The site on this bacterial Fe-S oxidoreductase poses a mixed chemical problem: an exposed strand edge offers backbone hydrogen bonds, while the helices and loops around it present aromatic, aliphatic and proline surfaces. The binder, a nanobody, meets both mainly through its CDR3 loop.

Target sequence: MVLKEKREKLIKIYNQFEKDVFDFKKQAVCKIGCADCCKNMATIDITTLEGIIIYERIDSFSSSIKKEIKKRLNQNKFEKEHKKLVNCPFLKEDNTCLIYDVRPFSCRWLYSVKRCNEGPPTIHRQVFEHANKAIREIQQLDDNGYSGYLSFILYLLDKPDFRKTYLSGKFHPEKIVKFAMRHKLSINRPSTGSAVI

Starting nanobody: QVQLVESGGGVVQPGRSLRLSCAASGFTFSSREMGWYRQAPGKQRELVASINHDGSDINYADSVKGRFTISRDNSKNTMYLQMNSLKPEDTAVYYCATVFFVPGGSIFYWGQGTQVTVSS

In silico complex, binder last:
Amino acid sequence: MVLKEKREKLIKIYNQFEKDVFDFKKQAVCKIGCADCCKNMATIDITTLEGIIIYERIDSFSSSIKKEIKKRLNQNKFEKEHKKLVNCPFLKEDNTCLIYDVRPFSCRWLYSVKRCNEGPPTIHRQVFEHANKAIREIQQLDDNGYSGYLSFILYLLDKPDFRKTYLSGKFHPEKIVKFAMRHKLSINRPSTGSAVI
Amino acid sequence: QVQLVESGGGVVQPGRSLRLSCAASGFTFSSREMGWYRQAPGKQRELVASINHDGSDINYADSVKGRFTISRDNSKNTMYLQMNSLKPEDTAVYYCATVFFVPGGSIFYWGQGTQVTVSS
Repeated sequence: MVLKEKREKLIKIYNQFEKDVFDFKKQAVCKIGCADCCKNMATIDITTLEGIIIYERIDSFSSSIKKEIKKRLNQNKFEKEHKKLVNCPFLKEDNTCLIYDVRPFSCRWLYSVKRCNEGPPTIHRQVFEHANKAIREIQQLDDNGYSGYLSFILYLLDKPDFRKTYLSGKFHPEKIVKFAMRHKLSINRPSTGSAVI
Repeated sequence: QVQLVESGGGVVQPGRSLRLSCAASGFTFSSREMGWYRQAPGKQRELVASINHDGSDINYADSVKGRFTISRDNSKNTMYLQMNSLKPEDTAVYYCATVFFVPGGSIFYWGQGTQVTVSS
């Protein structure tokens, strides 16, 4: 399946999710411009498919903005490896998102029916179930890739050799163990060559 | 209901000590990594120390190594931070924290915080 077809199916998954949870999310107190999730997420996990779309969005910016984004991503990766609480690298000073139009599923589903300064987000159980289903569908769509923290996935995709192999469809996620193990990336589809004993 | 309740903060002179406590309830404390974070005015919240479920893996920020000691008592569902040789730069609100997994990520859960002020 070519990237264009995967992108179209990804958008359908997003749209079906929003349809399925519409009545629950109407109860949310969250509004566009709230950045509490961007400031309190310990991890924001993405697939390599979502990562490629974000990478292309970054590449569409001017050279000066691209350099700044790459700086933020490298610093965010370093700080996250040291377990710091850090803002999302795409969060601007005015609490808006540089990549809002291509934000990953993890940033689309999360909401709260109570203010977040009073505790963790309060979310209907049915929405958790729909969110898990959508994530599984996205991982099945990206079955030759990884899932993991956004700065680690984007770091891999910035490497020309990895990106070229992934886009060619020849990538086998079970072969690249060291970085994936160190950064707790998960394989989106179980390999057929796992255990032979 | 998950609760994290910090105590033991206060105002102290430089060089003195404080011991912070975090009482936890509403989850299986003995299975969770826990941490102390702090936030000074105008700064981002930063890790001070973390401790895994059985105390065998402990991490400290460079700025507190040798002065602070994190510990836990799983029988009392309580985590501690012993803060020795306090400096004015340790002035901050100190938060007890753990992490909860959600679809597509994980979210910190914080206590209300306890103020530590170190001034002459």

All structures and changes in binding described here are predictions, not measurements. Numbering runs sequentially along each chain and follows no antibody scheme. Each variant is made from the current lead, initially the starting nanobody, and compared with it.

## Variant 1: V102L + S106Y

Binder V102 rests against target W109 and F128. Binder S106 pairs its backbone with target A42 and T43, and its hydroxyl also bonds to T43. Replacing both is predicted to weaken binding greatly. No reliable pose emerges, so contacts cannot show which replacement is responsible.

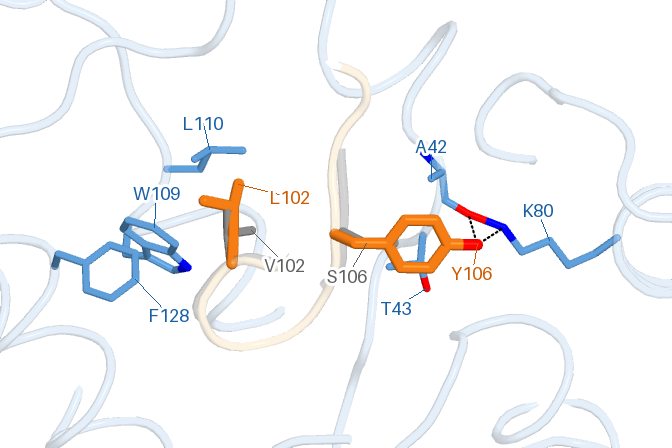
V102L + S106Y, with old side chains in gray, new ones in orange, and target residues including A42, T43, W109 and F128 in blue. Only one of the repeated predictions is pictured each time, with dashes for its possible hydrogen bonds; the text goes by what most predictions agree on, which may be fewer bonds.

## Variant 2: G104R

Binder G104 hydrogen-bonds through its backbone to target D45 and S106. With arginine there, the nanobody is expected to be a weaker binder. It cannot be placed with confidence; possibly so long a side chain is hard to accommodate.

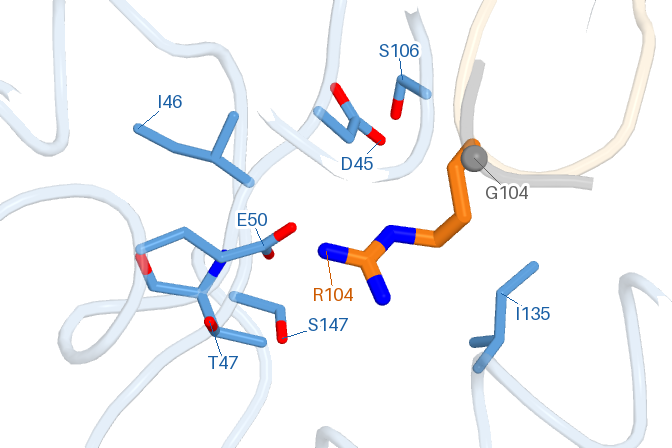
G104R near target D45, E50, S106 and I135.

## Variant 3: V102Y

Tyrosine replaces the binder valine that touches target W109 and F128. This is predicted to strengthen binding, and the variant becomes the current lead. Y102 keeps both contacts, reaches target L110, P121 and I123, and hydrogen-bonds to the P121 backbone. Binder I107 also gains contact with target C37. The ring probably fills hydrophobic space that valine leaves open, with the hydroxyl anchoring its far end.

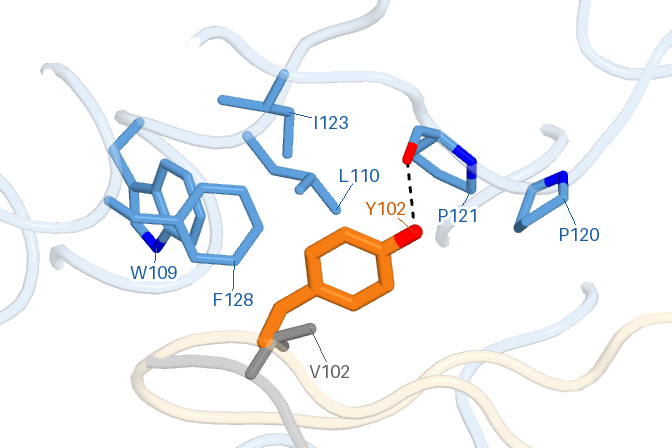
V102Y among target W109, L110, P121, I123 and F128.

## Variant 4: V99T + Y102V

Binder V99 lies against target A42, while Y102 spans the pocket between target W109 and P121. The pair of replacements is predicted to weaken binding. T99 only grazes A42, and V102 retains just W109 and F128. Losing the tyrosine is the likely cost, though threonine may add to it.

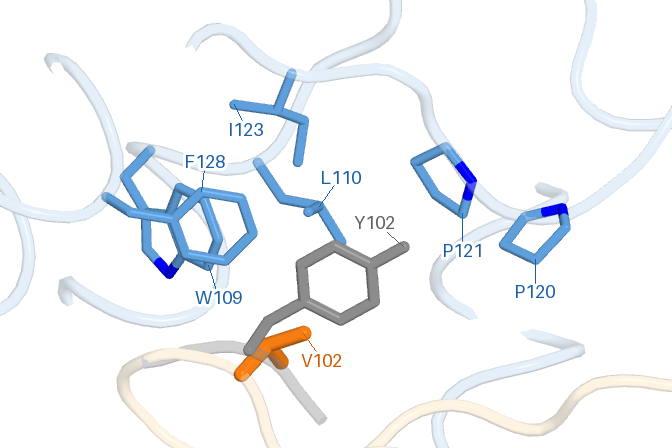
Y102V with target W109, P121 and F128.

## Variant 5: P103Q + G104L

Binder P103 nestles against target W109, F128, A131 and N132, and G104 bonds to target D45 and S106. A much weaker binder is expected from replacing them. The model finds no dependable pose. Proline and glycine both shape turns, so the loop's geometry may be disturbed.

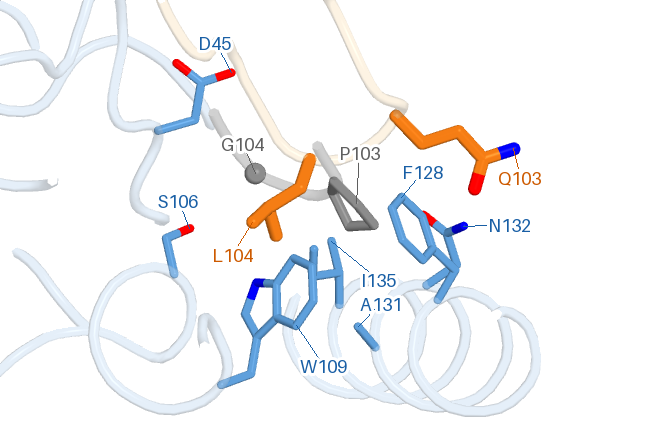
P103Q + G104L laid onto the earlier design's pose, near target D45, S106, W109 and F128.

## Variant 6: G105S + F108Y

Binder G105 brushes target T43 and I44; F108 covers target A42 and L85 and pairs its backbone with N40. Together the replacements are predicted to strengthen binding, and both join the current lead. Y108 preserves those interactions and adds target M41, while S105 makes only light contact. Broader ring packing or a less flexible loop could explain the gain.

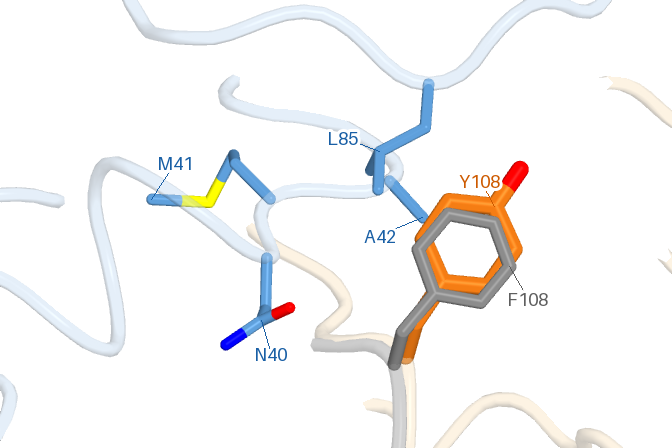
F108Y beside target N40, M41, A42 and L85.

## Variant 7: F100I + S106Y

Binder F100 touches target P120, and binder S106 bonds along the target strand at A42 and T43. This variant is expected to be a weaker binder. I100 still meets P120 and Y106 keeps the backbone pairing, but the serine's side-chain bonds to T43 disappear. Their loss is a plausible cause, although neither replacement is tested alone.

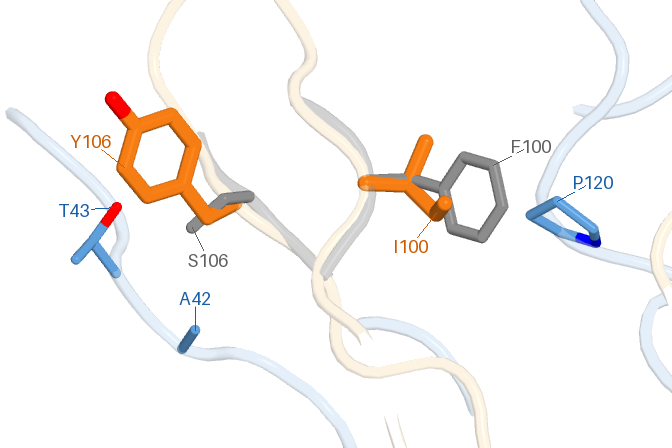
F100I + S106Y with target A42, T43 and P120.

## Variant 8: S106L + Y108I

Aliphatic side chains replace binder S106, bonded to target T43, and Y108, which lies over target M41, A42 and L85. Binding is predicted to weaken sharply. There is no trustworthy pose to inspect, but removing both the serine hydroxyl and the ring may undermine the grip on the strand.

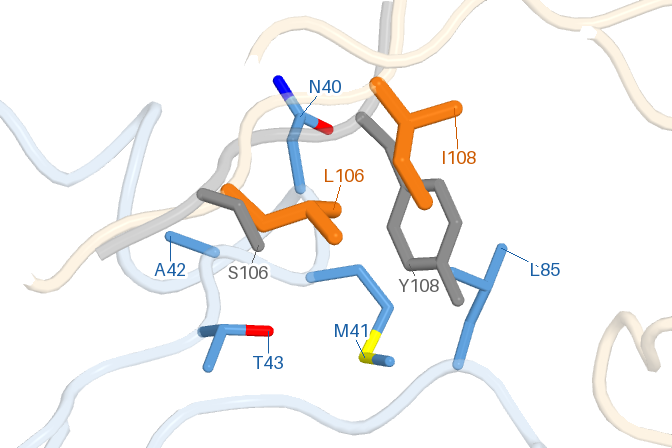
S106L + Y108I near target M41, A42, T43 and L85.

## Variant 9: G104K + S106N

Binder G104 and S106 both pair with the target strand, the first at D45 and the second at A42 and T43. The replacements are expected to give a far weaker binder. The pairing survives, and K104 even adds packing against target D45 and I135, but N106 lacks serine's side-chain bonds to T43. That loss, or the cost of confining a charged lysine, may outweigh the added contact.

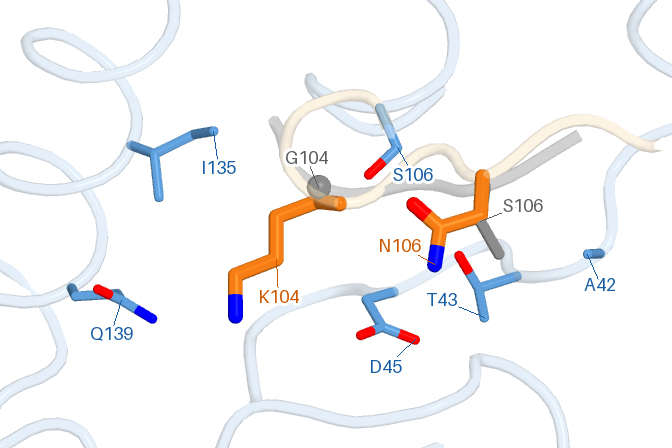
G104K + S106N with target A42, T43, D45 and I135.

## Variant 10: Y102V + Y108F

Both binder tyrosines return to their starting residues: Y102 in the pocket by target P121, and Y108 over target M41, A42 and L85. This is predicted to weaken binding substantially. V102 reaches only target W109 and F128, F108 loses M41, and neighbouring binder F100 and I107 shed contacts too. The tyrosines may therefore help seat the rest of the loop.

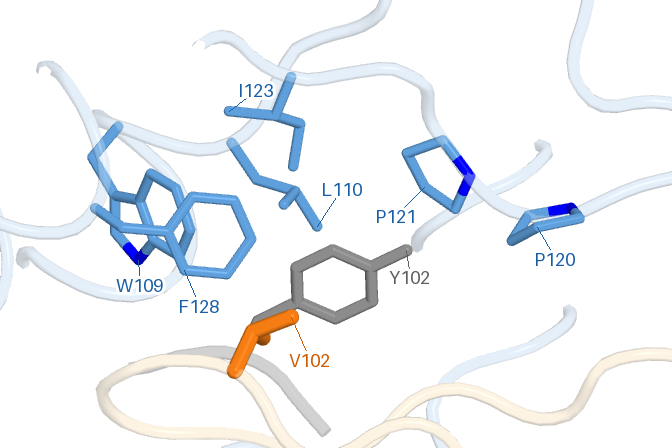
Y102V among target W109, L110, P121, I123 and F128.

## Variant 11: G104N + I107R

Binder G104 offers only backbone bonds to target D45 and S106, while I107 sits among target C37, N40, M41, L110 and P121. The variant is expected to be a stronger binder and becomes the current lead. N104 adds hydrogen bonds to target S106 and W109 and contacts I135. R107 bonds to the backbone of target C37 and T43 while lying against C37 and L110. These bonds appear to outweigh losses that include binder P103's bond to target W109, but the credit cannot be divided between the replacements.

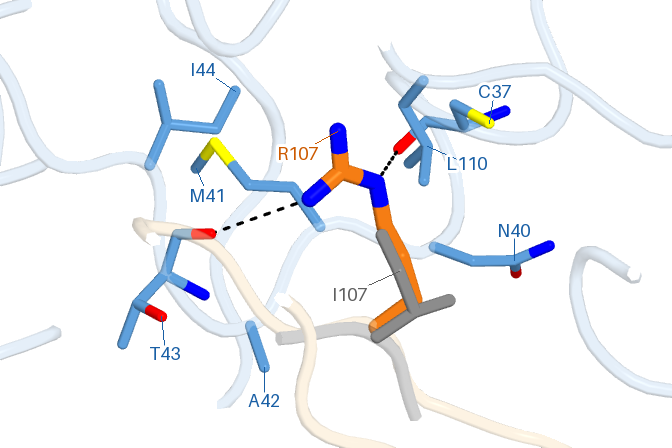
I107R among target C37, N40, M41, T43 and L110.

## Variant 12: N59W + Y108N

Binder N59, in CDR2, scarcely reaches target K83, whereas Y108 covers target M41, A42 and L85. Replacing the two is predicted to weaken binding. W59 now leans on K83, but N108 gives up M41 and L85. New contact at the periphery seemingly cannot compensate for losing the ring.

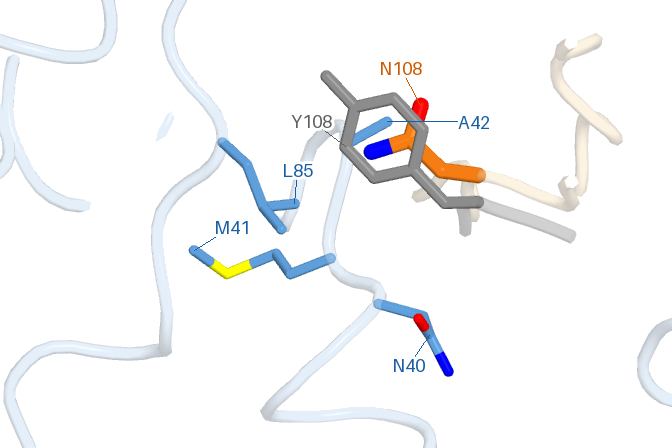
Y108N beside target N40, M41, A42 and L85.

## Variant 13: S105G + Y108F

Binder S105 lightly touches target T43, I44, S106 and L110, and Y108 contacts target M41, A42 and L85. Reverting both is expected to make a much weaker binder. F108 loses M41, and the bonds from binder Y102 to target P121 and from binder R107 to target C37 vanish, although new framework bonds form. The two small groups removed may help position the wider loop.

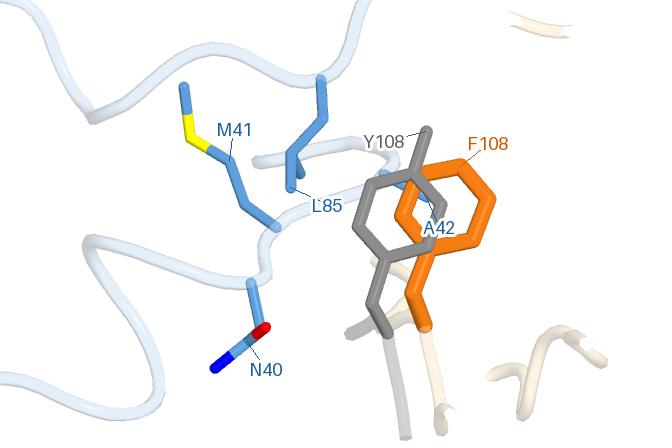
Y108F with target N40, M41, A42 and L85.

## Variant 14: F100I + Y109Q

Binder F100 and Y109 both rest on target P120, with Y109 also touching G119. These replacements are predicted to weaken binding. Q109 keeps only P120, I100 has no lasting contact, and binder Y102 disengages from target P121. Binder R107 gains a salt bridge to target D36, apparently too little to offset the loss of aromatic packing on this proline-rich loop.

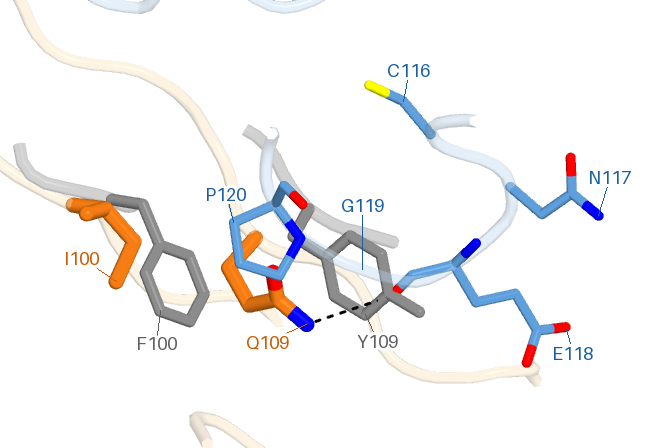
F100I + Y109Q near target E118, G119 and P120.

## Variant 15: Y102M

Binder Y102 contacts target W109, L110, P121, I123 and F128. With methionine in its place, a far weaker binder is expected. M102 picks up target M41 but loses I123 and P121, hydrogen bond included, and binder R107 loses its bonds to the target backbone. Hydrophobic character alone seems insufficient here.

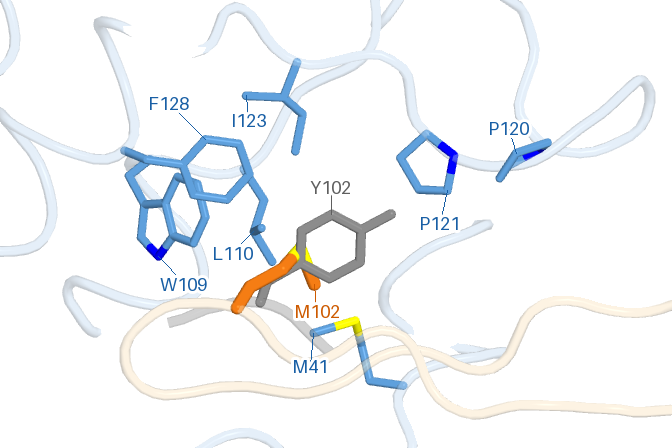
Y102M among target M41, W109, P121, I123 and F128.

## Variant 16: N104H + S105D

The side chain of binder N104 bonds to target S106 and W109, while binder S105 skims the target strand. Changing both is predicted to weaken binding severely. The pose shifts, H104 trades those side-chain bonds for one to target Q139, and binder S106 loses a backbone bond to target T43. Histidine may fit poorly, or D105, still making little contact, may bring an unpaired charge into the interface.

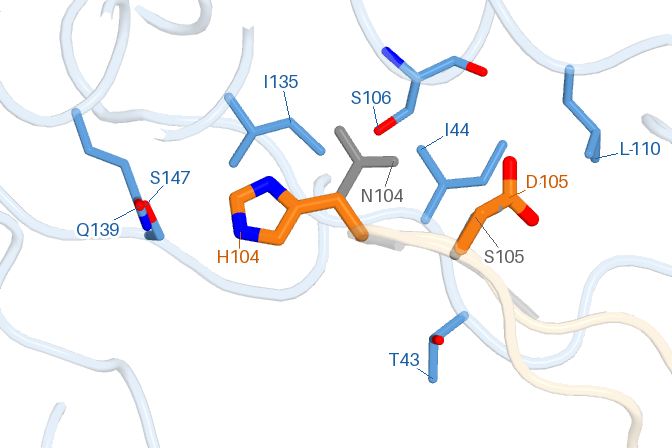
N104H + S105D near target T43, S106, I135 and Q139.

## What the predictions favor

The best design overall is variant 11, carrying V102Y + G104N + G105S + I107R + F108Y. It is expected to be a much stronger binder than the start, and its interface is modelled with confidence.

Final sequence: QVQLVESGGGVVQPGRSLRLSCAASGFTFSSREMGWYRQAPGKQRELVASINHDGSDINYADSVKGRFTISRDNSKNTMYLQMNSLKPEDTAVYYCATVFFYPNSSRYYWGQGTQVTVSS

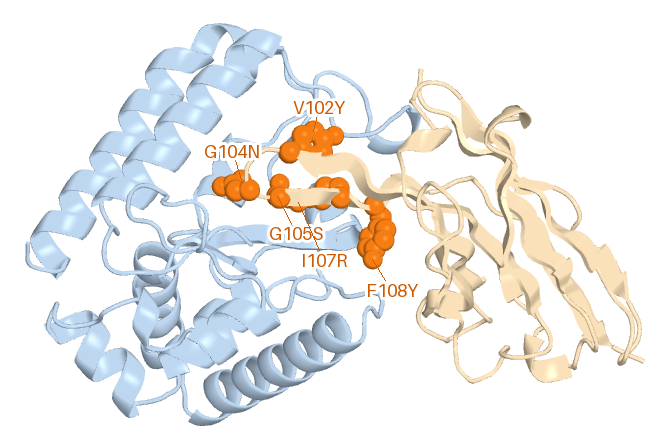
The final complex, with the target in pale blue, the binder in pale orange, and side chains that differ from the start as orange spheres.

The predictions favor a CDR3 whose backbone, at positions 104, 106 and 108, pairs with the target between N40 and D45. The clearest side-chain preference, supported by single replacements, is tyrosine at binder 102, filling the pocket by target W109 and F128 and bonding to the P121 backbone.

The other preferences rest mainly on paired replacements. On the binder, they are proline at 103, asparagine at 104, serine at 105 and 106, and arginine at 107 to reach the target backbone. Tyrosine is favored at 108, over target M41 and L85, as are aromatic rings at 100 and 109, against target P120.

Designs are predicted to fare worse when they enlarge binder S106, place arginine, lysine, leucine or histidine at 104, or exchange the CDR3 interface rings for non-aromatic side chains, even when new contacts appear elsewhere.